The target is 4,5-DOPA dioxygenase extradiol.

Target sequence: MTPLVKDIIMSSTRMPALFLGHGSPMNVLEDNLYTRSWQKLGMTLPRPQAIVVVSAHWFTRGTGVTAMETPPTIHDFGGFPQALYDTHYPAPGSPALAQRLVELLAPIPVTLDKEAWGFDHGSWGVLIKMYPDADIPMVQLSIDSSKPAAWHFEMGRKLAALRDEGIMLVASGNVVHNLRTVKWHGDSSPYPWATSFNEYVKANLTWQGPVEQHPLVNYLDHEGGTLSNPTPEHYLPLLYVLGAWDGQEPITIPVEGIEMGSLSMLSVQIG

Starting nanobody, numbered sequentially along the chain: DVQLVESGGGLVQPGGSLRLSCAASESYFSLFTMAWYRQGPGEQRELVAVIYRYGGTRYADSVKGRFTISRDNAKNMVYLLMSNLRPEDTAVYYCNRYIPGPWGQGTQVTVSS

Folding the sequences together gives this model.
Amino acid sequence: MTPLVKDIIMSSTRMPALFLGHGSPMNVLEDNLYTRSWQKLGMTLPRPQAIVVVSAHWFTRGTGVTAMETPPTIHDFGGFPQALYDTHYPAPGSPALAQRLVELLAPIPVTLDKEAWGFDHGSWGVLIKMYPDADIPMVQLSIDSSKPAAWHFEMGRKLAALRDEGIMLVASGNVVHNLRTVKWHGDSSPYPWATSFNEYVKANLTWQGPVEQHPLVNYLDHEGGTLSNPTPEHYLPLLYVLGAWDGQEPITIPVEGIEMGSLSMLSVQIG
Amino acid sequence: DVQLVESGGGLVQPGGSLRLSCAASESYFSLFTMAWYRQGPGEQRELVAVIYRYGGTRYADSVKGRFTISRDNAKNMVYLLMSNLRPEDTAVYYCNRYIPGPWGQGTQVTVSS
Repeated sequence: MTPLVKDIIMSSTRMPALFLGHGSPMNVLEDNLYTRSWQKLGMTLPRPQAIVVVSAHWFTRGTGVTAMETPPTIHDFGGFPQALYDTHYPAPGSPALAQRLVELLAPIPVTLDKEAWGFDHGSWGVLIKMYPDADIPMVQLSIDSSKPAAWHFEMGRKLAALRDEGIMLVASGNVVHNLRTVKWHGDSSPYPWATSFNEYVKANLTWQGPVEQHPLVNYLDHEGGTLSNPTPEHYLPLLYVLGAWDGQEPITIPVEGIEMGSLSMLSVQIG
Repeated sequence: DVQLVESGGGLVQPGGSLRLSCAASESYFSLFTMAWYRQGPGEQRELVAVIYRYGGTRYADSVKGRFTISRDNAKNMVYLLMSNLRPEDTAVYYCNRYIPGPWGQGTQVTVSS
């Protein structure tokens, strides 16, 4: 059996796609409801040949993909214990997968990043729990700040083909992410607008129709949309996963919760 | 389109210091990774330093320990403090987002006695 024929046979099972509410970097050091859910996903889902990650934390003008063999661990947070800055996730990169993305996304220009980015904590913070051995090749794909929500959904549609090639899509963000309203002390109950928006997201995960009419593409039309997402970067990763849904696969919620009033840990599994 | 305006270059003796500034017109500036690049005579543009959104940094080996990148998100500014300058640091210096977009005019740094 040639390597190409073997790869096709091994890829006949469609990989799931995940949106993970990554929350605080402190989850890396903790054992809680969310980290246990991520561990369970890693133990029970089919093991991918490689992972494409769309992280809220790589927000660029234009589209980039990490293309180095040994991407660095990026500590892209501030004001946390030294133990987090000492954490390393040395998963290999995949220049071949990066090149595959250039081809798959054509004619959309994709810049190959060989030098500066790597794996930010939106990526390694969840993956260290799912795949602690750091032995699955990974690339990160950036979020183009210049594009509307519908475009990101359509990117997800283009990425869906990778799911048939043994590649898991992992998007990482938070569908409610308002750090200015976080309740640091005392009552940590969700704001009514955060709960309302979180439920709006859940209610529309299986919506089908023209992309321009999708309720989750038009998320800012909801009365809690702007408060839940003052900037789009933590929300948009969800659209990459929803765009990769074939309309038939089950959509499930492995874990959810709203932390500190305005940080949604909602996670979504397709397939 | 977004404009990037570099300033602060000049002529300096070996061992000297300069501070470069970059003004960016970008509505999401605080969310972007920003970088300094340079292009020496007859050379290709190369990455010099990166600053991530929360202040983490990374440097090319040739400048590590001598250059410091910083940012002021309130002013949409990126800075490059260059110390212990060497003749090989002579270049036009540019700032950009890490996935570079259109380039500004840059600022010339010349290290010569």

All the structures and outcomes here are model predictions, and none has been checked by experiment.

We begin in the binder's CDR3 with I99D. The isoleucine rests against the target's W58, T60, G64 and T111. This design ranks lower, and the model cannot settle on how it docks. Probably a charged carboxylate is costly to shield from water in a spot that suits a hydrocarbon side chain. The starting sequence remains our working design.

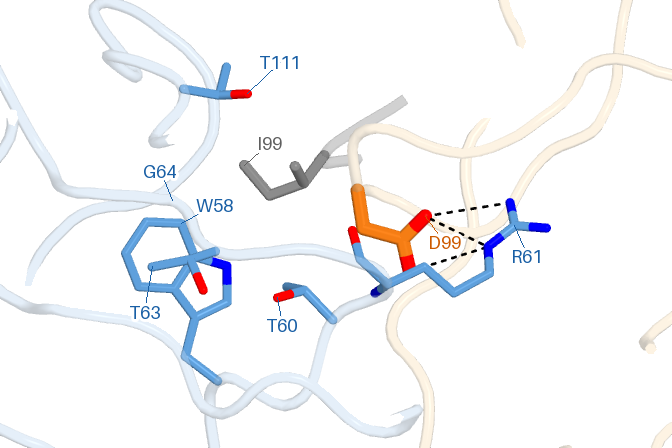
I99D near target W58, T60, G64 and T111, with the old side chain gray, the new one orange and the target blue. The close-ups each come from a single predicted structure, whose polar contacts are dashed; some don't hold up in repeat predictions, and the text doesn't count them.

Now take Y28W, in CDR1, where the tyrosine lies against the target's F59, T231 and P232. The ranking drops a long way, again without a reliable pose. Tryptophan is still aromatic, but its larger double ring may not fit the space.

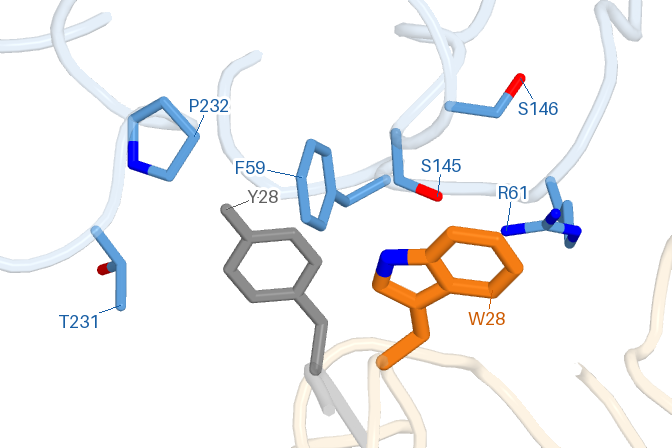
Y28W, laid onto the earlier design's pose, with target F59, T231 and P232.

With I99T we return to the isoleucine that touches target W58, T60, G64 and T111. It ranks lower. Threonine reaches only T111, while the binder's Y54 trades target F77 for H57 and its Y98 gains a hydrogen bond to the target's W117 backbone. Threonine is branched like isoleucine but smaller and more polar, so, as with aspartate, lost nonpolar packing is the likely cost.

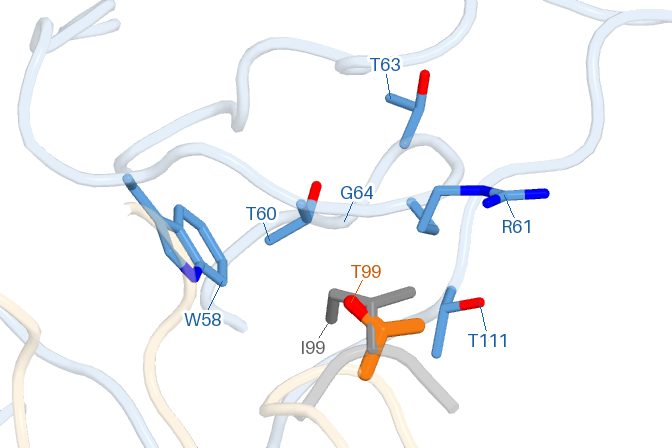
I99T with target W58, T60, G64 and T111.

In CDR2, Y54R replaces a tyrosine that leans on the target's D76 and F77. The design ranks far lower, and its placement on the target is uncertain. Although arginine could in principle pair with that aspartate, a flexible, charged chain seems a poor replacement for the flat ring.

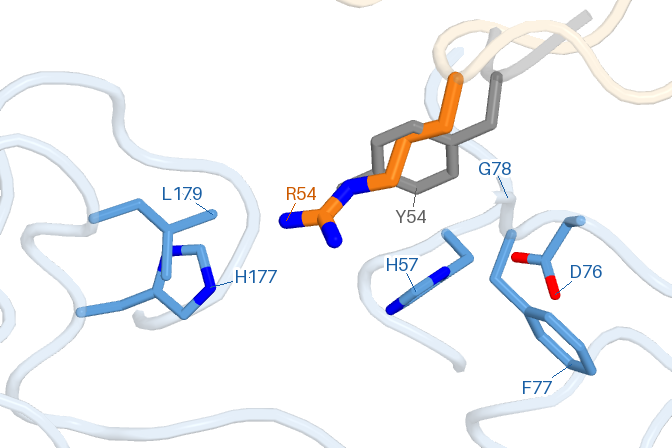
Y54R with target D76, F77 and their neighbors.

Y28F removes just the hydroxyl from the tyrosine beside target F59, T231 and P232. This one comes out lower, with no trustworthy pose. Together with the tryptophan result, it suggests that both ring size and the polar tip matter, though the starting contacts show no hydrogen bond to explain the hydroxyl's role.

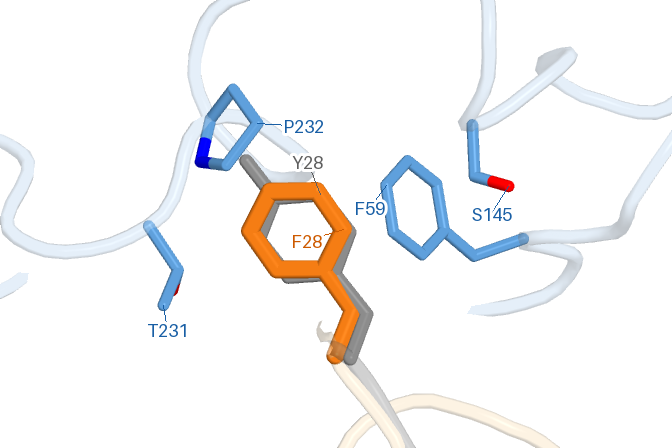
Y28F with target F59, S145, T231 and P232.

Back in CDR3, the substitution is Y98L. The tyrosine touches the target's D113 and A116, hydrogen-bonding to D113 and to the backbone of A116. This design ranks far higher and becomes the working design.

Leucine keeps the contact with A116 and gives up both bonds. Elsewhere, the binder's E26 forms a salt bridge with target R61, its Y52 reaches target D76, and its R53 bonds to the target's A56 backbone. A smaller nonpolar residue may let the neighboring loops seat better.

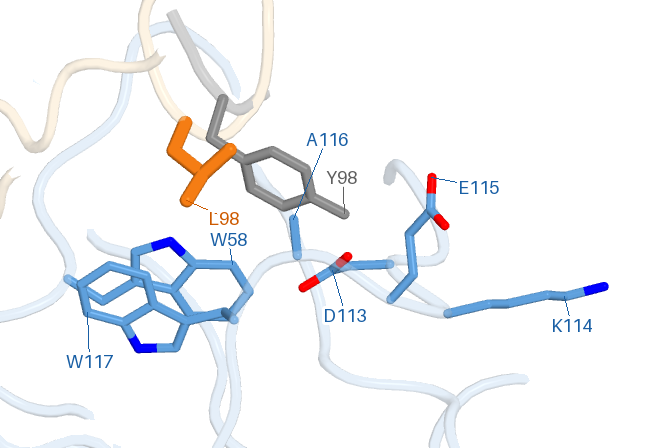
Y98L with target D113, A116 and W117.

Next, L31V, F32I, T33S and R97Q come together. In CDR1, L31 touches the target's F59, T231 and E233; F32 touches its F59, T60 and S145; and T33 touches its W117. In CDR3, R97 sits against the target's R61, positive charge beside positive charge. The combination ranks higher, and we carry it all forward.

Binder V31 and S33 keep the same partners, while I32 retains only F59. Q97 touches target T60 and R61 and hydrogen-bonds to the R61 backbone. The binder's R53 swaps its contacts with target A56 and H57 for a salt bridge to E233. Relief of charge repulsion is a plausible reason, but we cannot credit any one substitution.

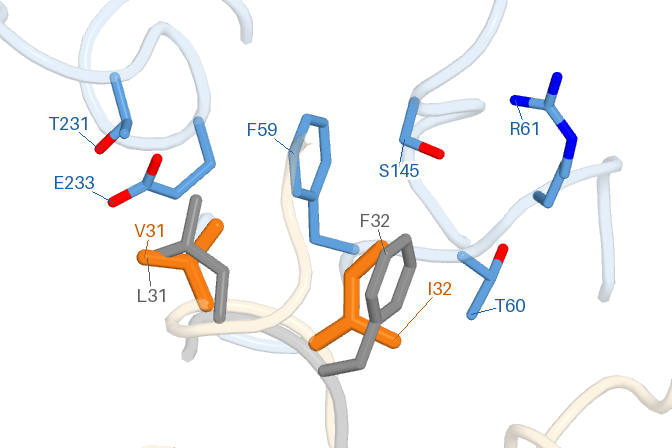
L31V and F32I with target F59, T60, S145, T231 and E233.

Consider Y28K, V31L, R53L and Q97W as a set. The binder's Y28 and V31 both touch target F59 and T231, with Y28 also on P232 and V31 on E233. R53 has its salt bridge to target E233, and Q97 its bond to the target's R61 backbone. The result ranks far lower.

K28 exchanges the ring's packing for a hydrogen bond to the target's S145 backbone. L31 loses E233, L53 has no lasting partner, and W97 touches R61 without the bond. Losing Y28 is a suspect, given the earlier designs, but the blame cannot be divided.

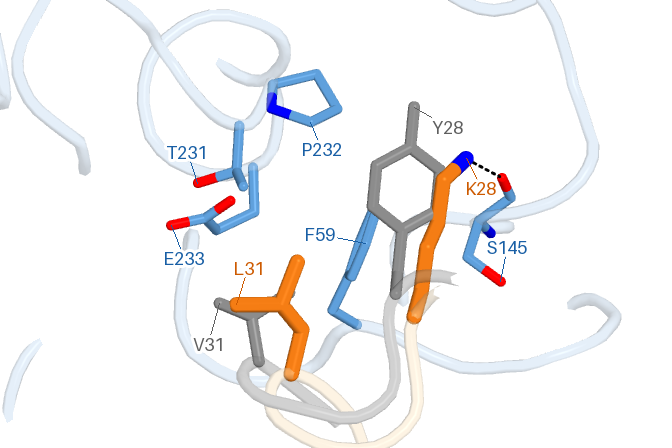
V31L and Y28K with target F59, S145, T231, P232 and E233.

Another set combines V31I, I32F, L98Y and I99P. Beforehand, binder V31 meets target F59, T231 and E233; I32 meets F59; L98 meets A116 and W117; and I99 meets W58, T60, G64 and T111. We land far below the working design.

I31 keeps the same partners, F32 regains target T60 and S145, and Y98 regains its bond to the A116 backbone. P99 trades G64 and T111 for A116, and the binder's Q97 loses its bond to target R61. Undoing Y98L probably hurts, and proline may distort CDR3, though neither is tested alone here.

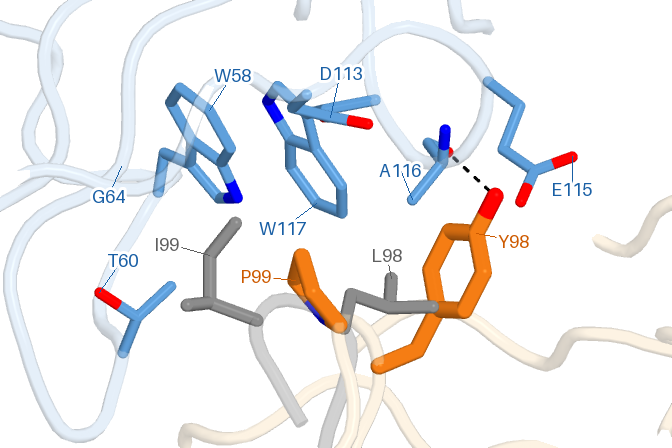
I99P and L98Y with target W58, T60, G64, A116 and W117.

Y52L changes the CDR2 tyrosine that lies against the target's I74, D76 and W117. It ranks much lower. Leucine touches the same residues, and the binder's V31 slips off target T231, so the contacts explain little of so large a drop. Perhaps a broad aromatic face fits this surface more closely.

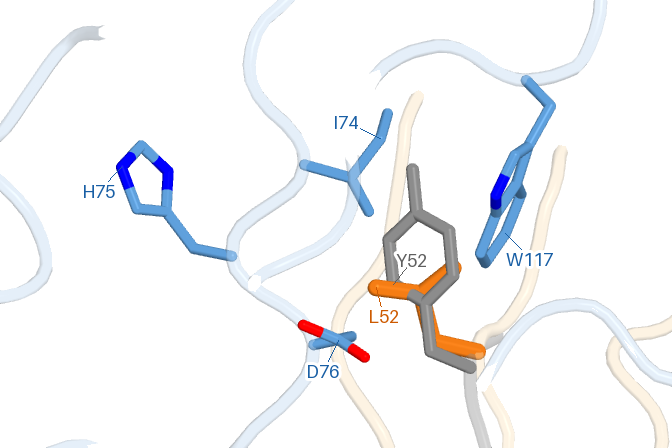
Y52L with target I74, D76 and W117.

I32V trims the binder isoleucine whose partner is target F59. The ranking is essentially unchanged, so we keep isoleucine. Valine still reaches F59, with some reshuffling of CDR3 contacts, suggesting that the extra carbon contributes little.

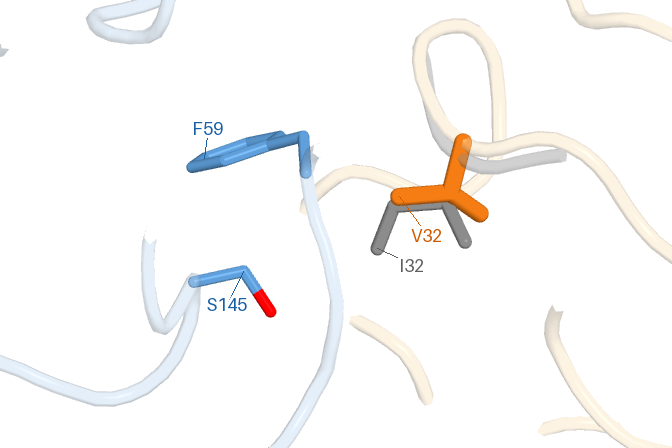
I32V with target F59 and S145.

What about R53P, in CDR2? The arginine touches the target's E233 and forms a salt bridge with it. This design ranks higher and takes over as the working design.

Proline itself makes no persistent contact, but the binder's G55 gains a backbone-to-backbone hydrogen bond with target F77. In CDR3, P100 picks up target T111, while Q97 loses its packing on R61 and I99 on W58. Proline may hold CDR2 in a favorable shape, and the salt bridge appears dispensable.

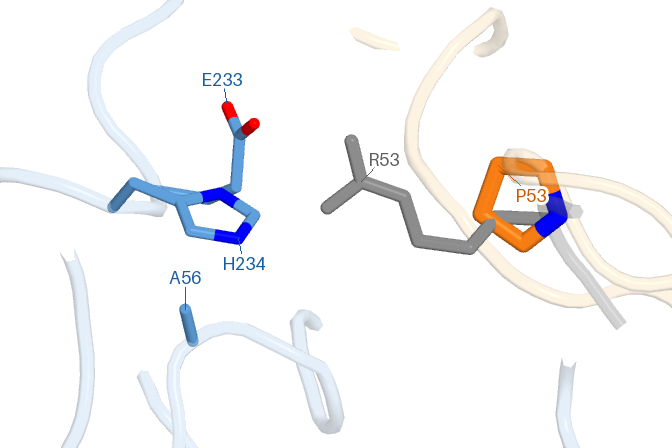
R53P with target A56, E233 and H234.

S33G removes the small binder side chain that touches target W117. It ranks about the same, and serine stays. Glycine has no regular partner, and changes elsewhere run both ways: the binder's R58 bonds to the target's E115 backbone, while its L98 loses a backbone bond to target W58. The serine contact seems to be minor.

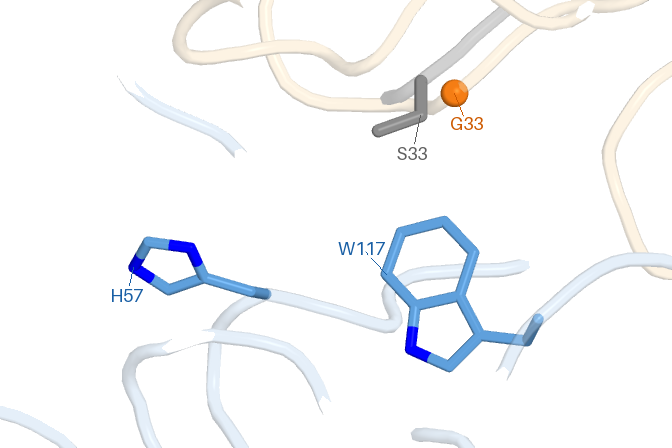
S33G with target H57 and W117.

P100F replaces the CDR3 proline resting on the target's T111 and D113. The ranking holds level, and we keep proline. Phenylalanine reaches across target W58, T60, R61, G62 and G64, but the binder's I99 shifts from T60 to D113 and its L98 loses the bond to W58. The new packing may simply be offset by what it displaces.

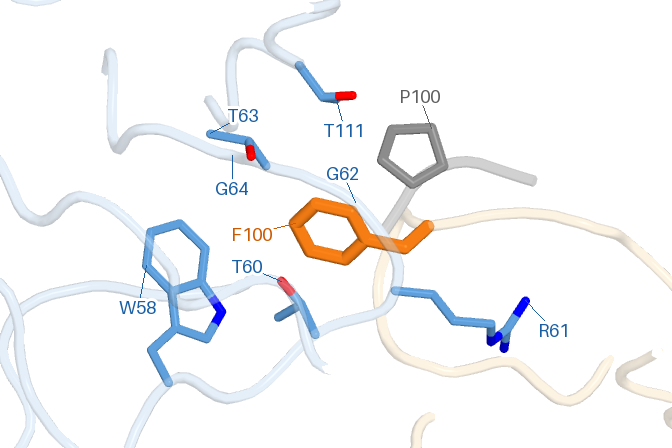
P100F, with the old binder laid onto the new pose, near target W58, T60, R61, G62 and G64.

Y52N puts a small polar residue in place of the tyrosine on target I74, D76 and W117. This design ranks far lower. Asparagine retains D76 and W117 but misses I74, and the backbone bonds from binder G55 to target F77 and from binder L98 to target W58 disappear. As with leucine, the missing aromatic ring is the likely cause.

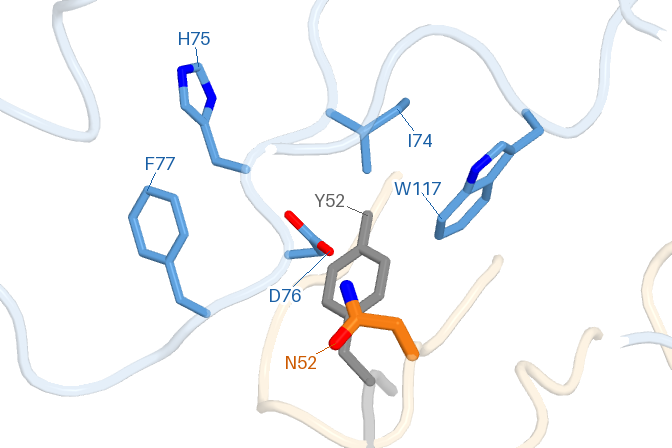
Y52N with target I74, D76, F77 and W117.

The best design overall therefore carries L31V, F32I, T33S, R53P, R97Q and Y98L. It ranks far higher than the start, and its interface is predicted with confidence.

Final sequence: DVQLVESGGGLVQPGGSLRLSCAASESYFSVISMAWYRQGPGEQRELVAVIYPYGGTRYADSVKGRFTISRDNAKNMVYLLMSNLRPEDTAVYYCNQLIPGPWGQGTQVTVSS

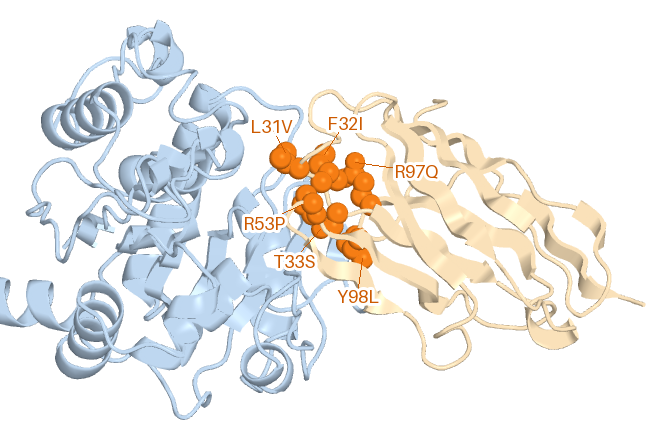
The final complex, with the target pale blue, the binder pale orange and side chains that differ from the start as orange spheres.

So what does this target want? The predictions favor tyrosine at binder position 28, against target F59, T231 and P232, and at 52, against I74, D76 and W117. They also favor keeping binder Y54, which ends up among target H57, H177, L179 and H234, hydrogen-bonded to E233. In CDR3, they prefer leucine at 98, on target A116 and W117, and isoleucine at 99, on T60, T63, G64 and T111.

Proline at binder position 53 is favored despite making no steady contact itself. Valine at 31, near target F59, and neutral glutamine at 97, bonded to the target's R61 backbone, fit well, though they were only favored as part of a group. Binder positions 32, 33 and 100 tolerate the alternatives tried.

For predicted binding, avoid replacing the tyrosines at 28, 52 and 54, even with another aromatic at 28, and avoid polar or charged residues at 99 and a return to tyrosine at 98. A positive charge facing target R61 is probably also best left out.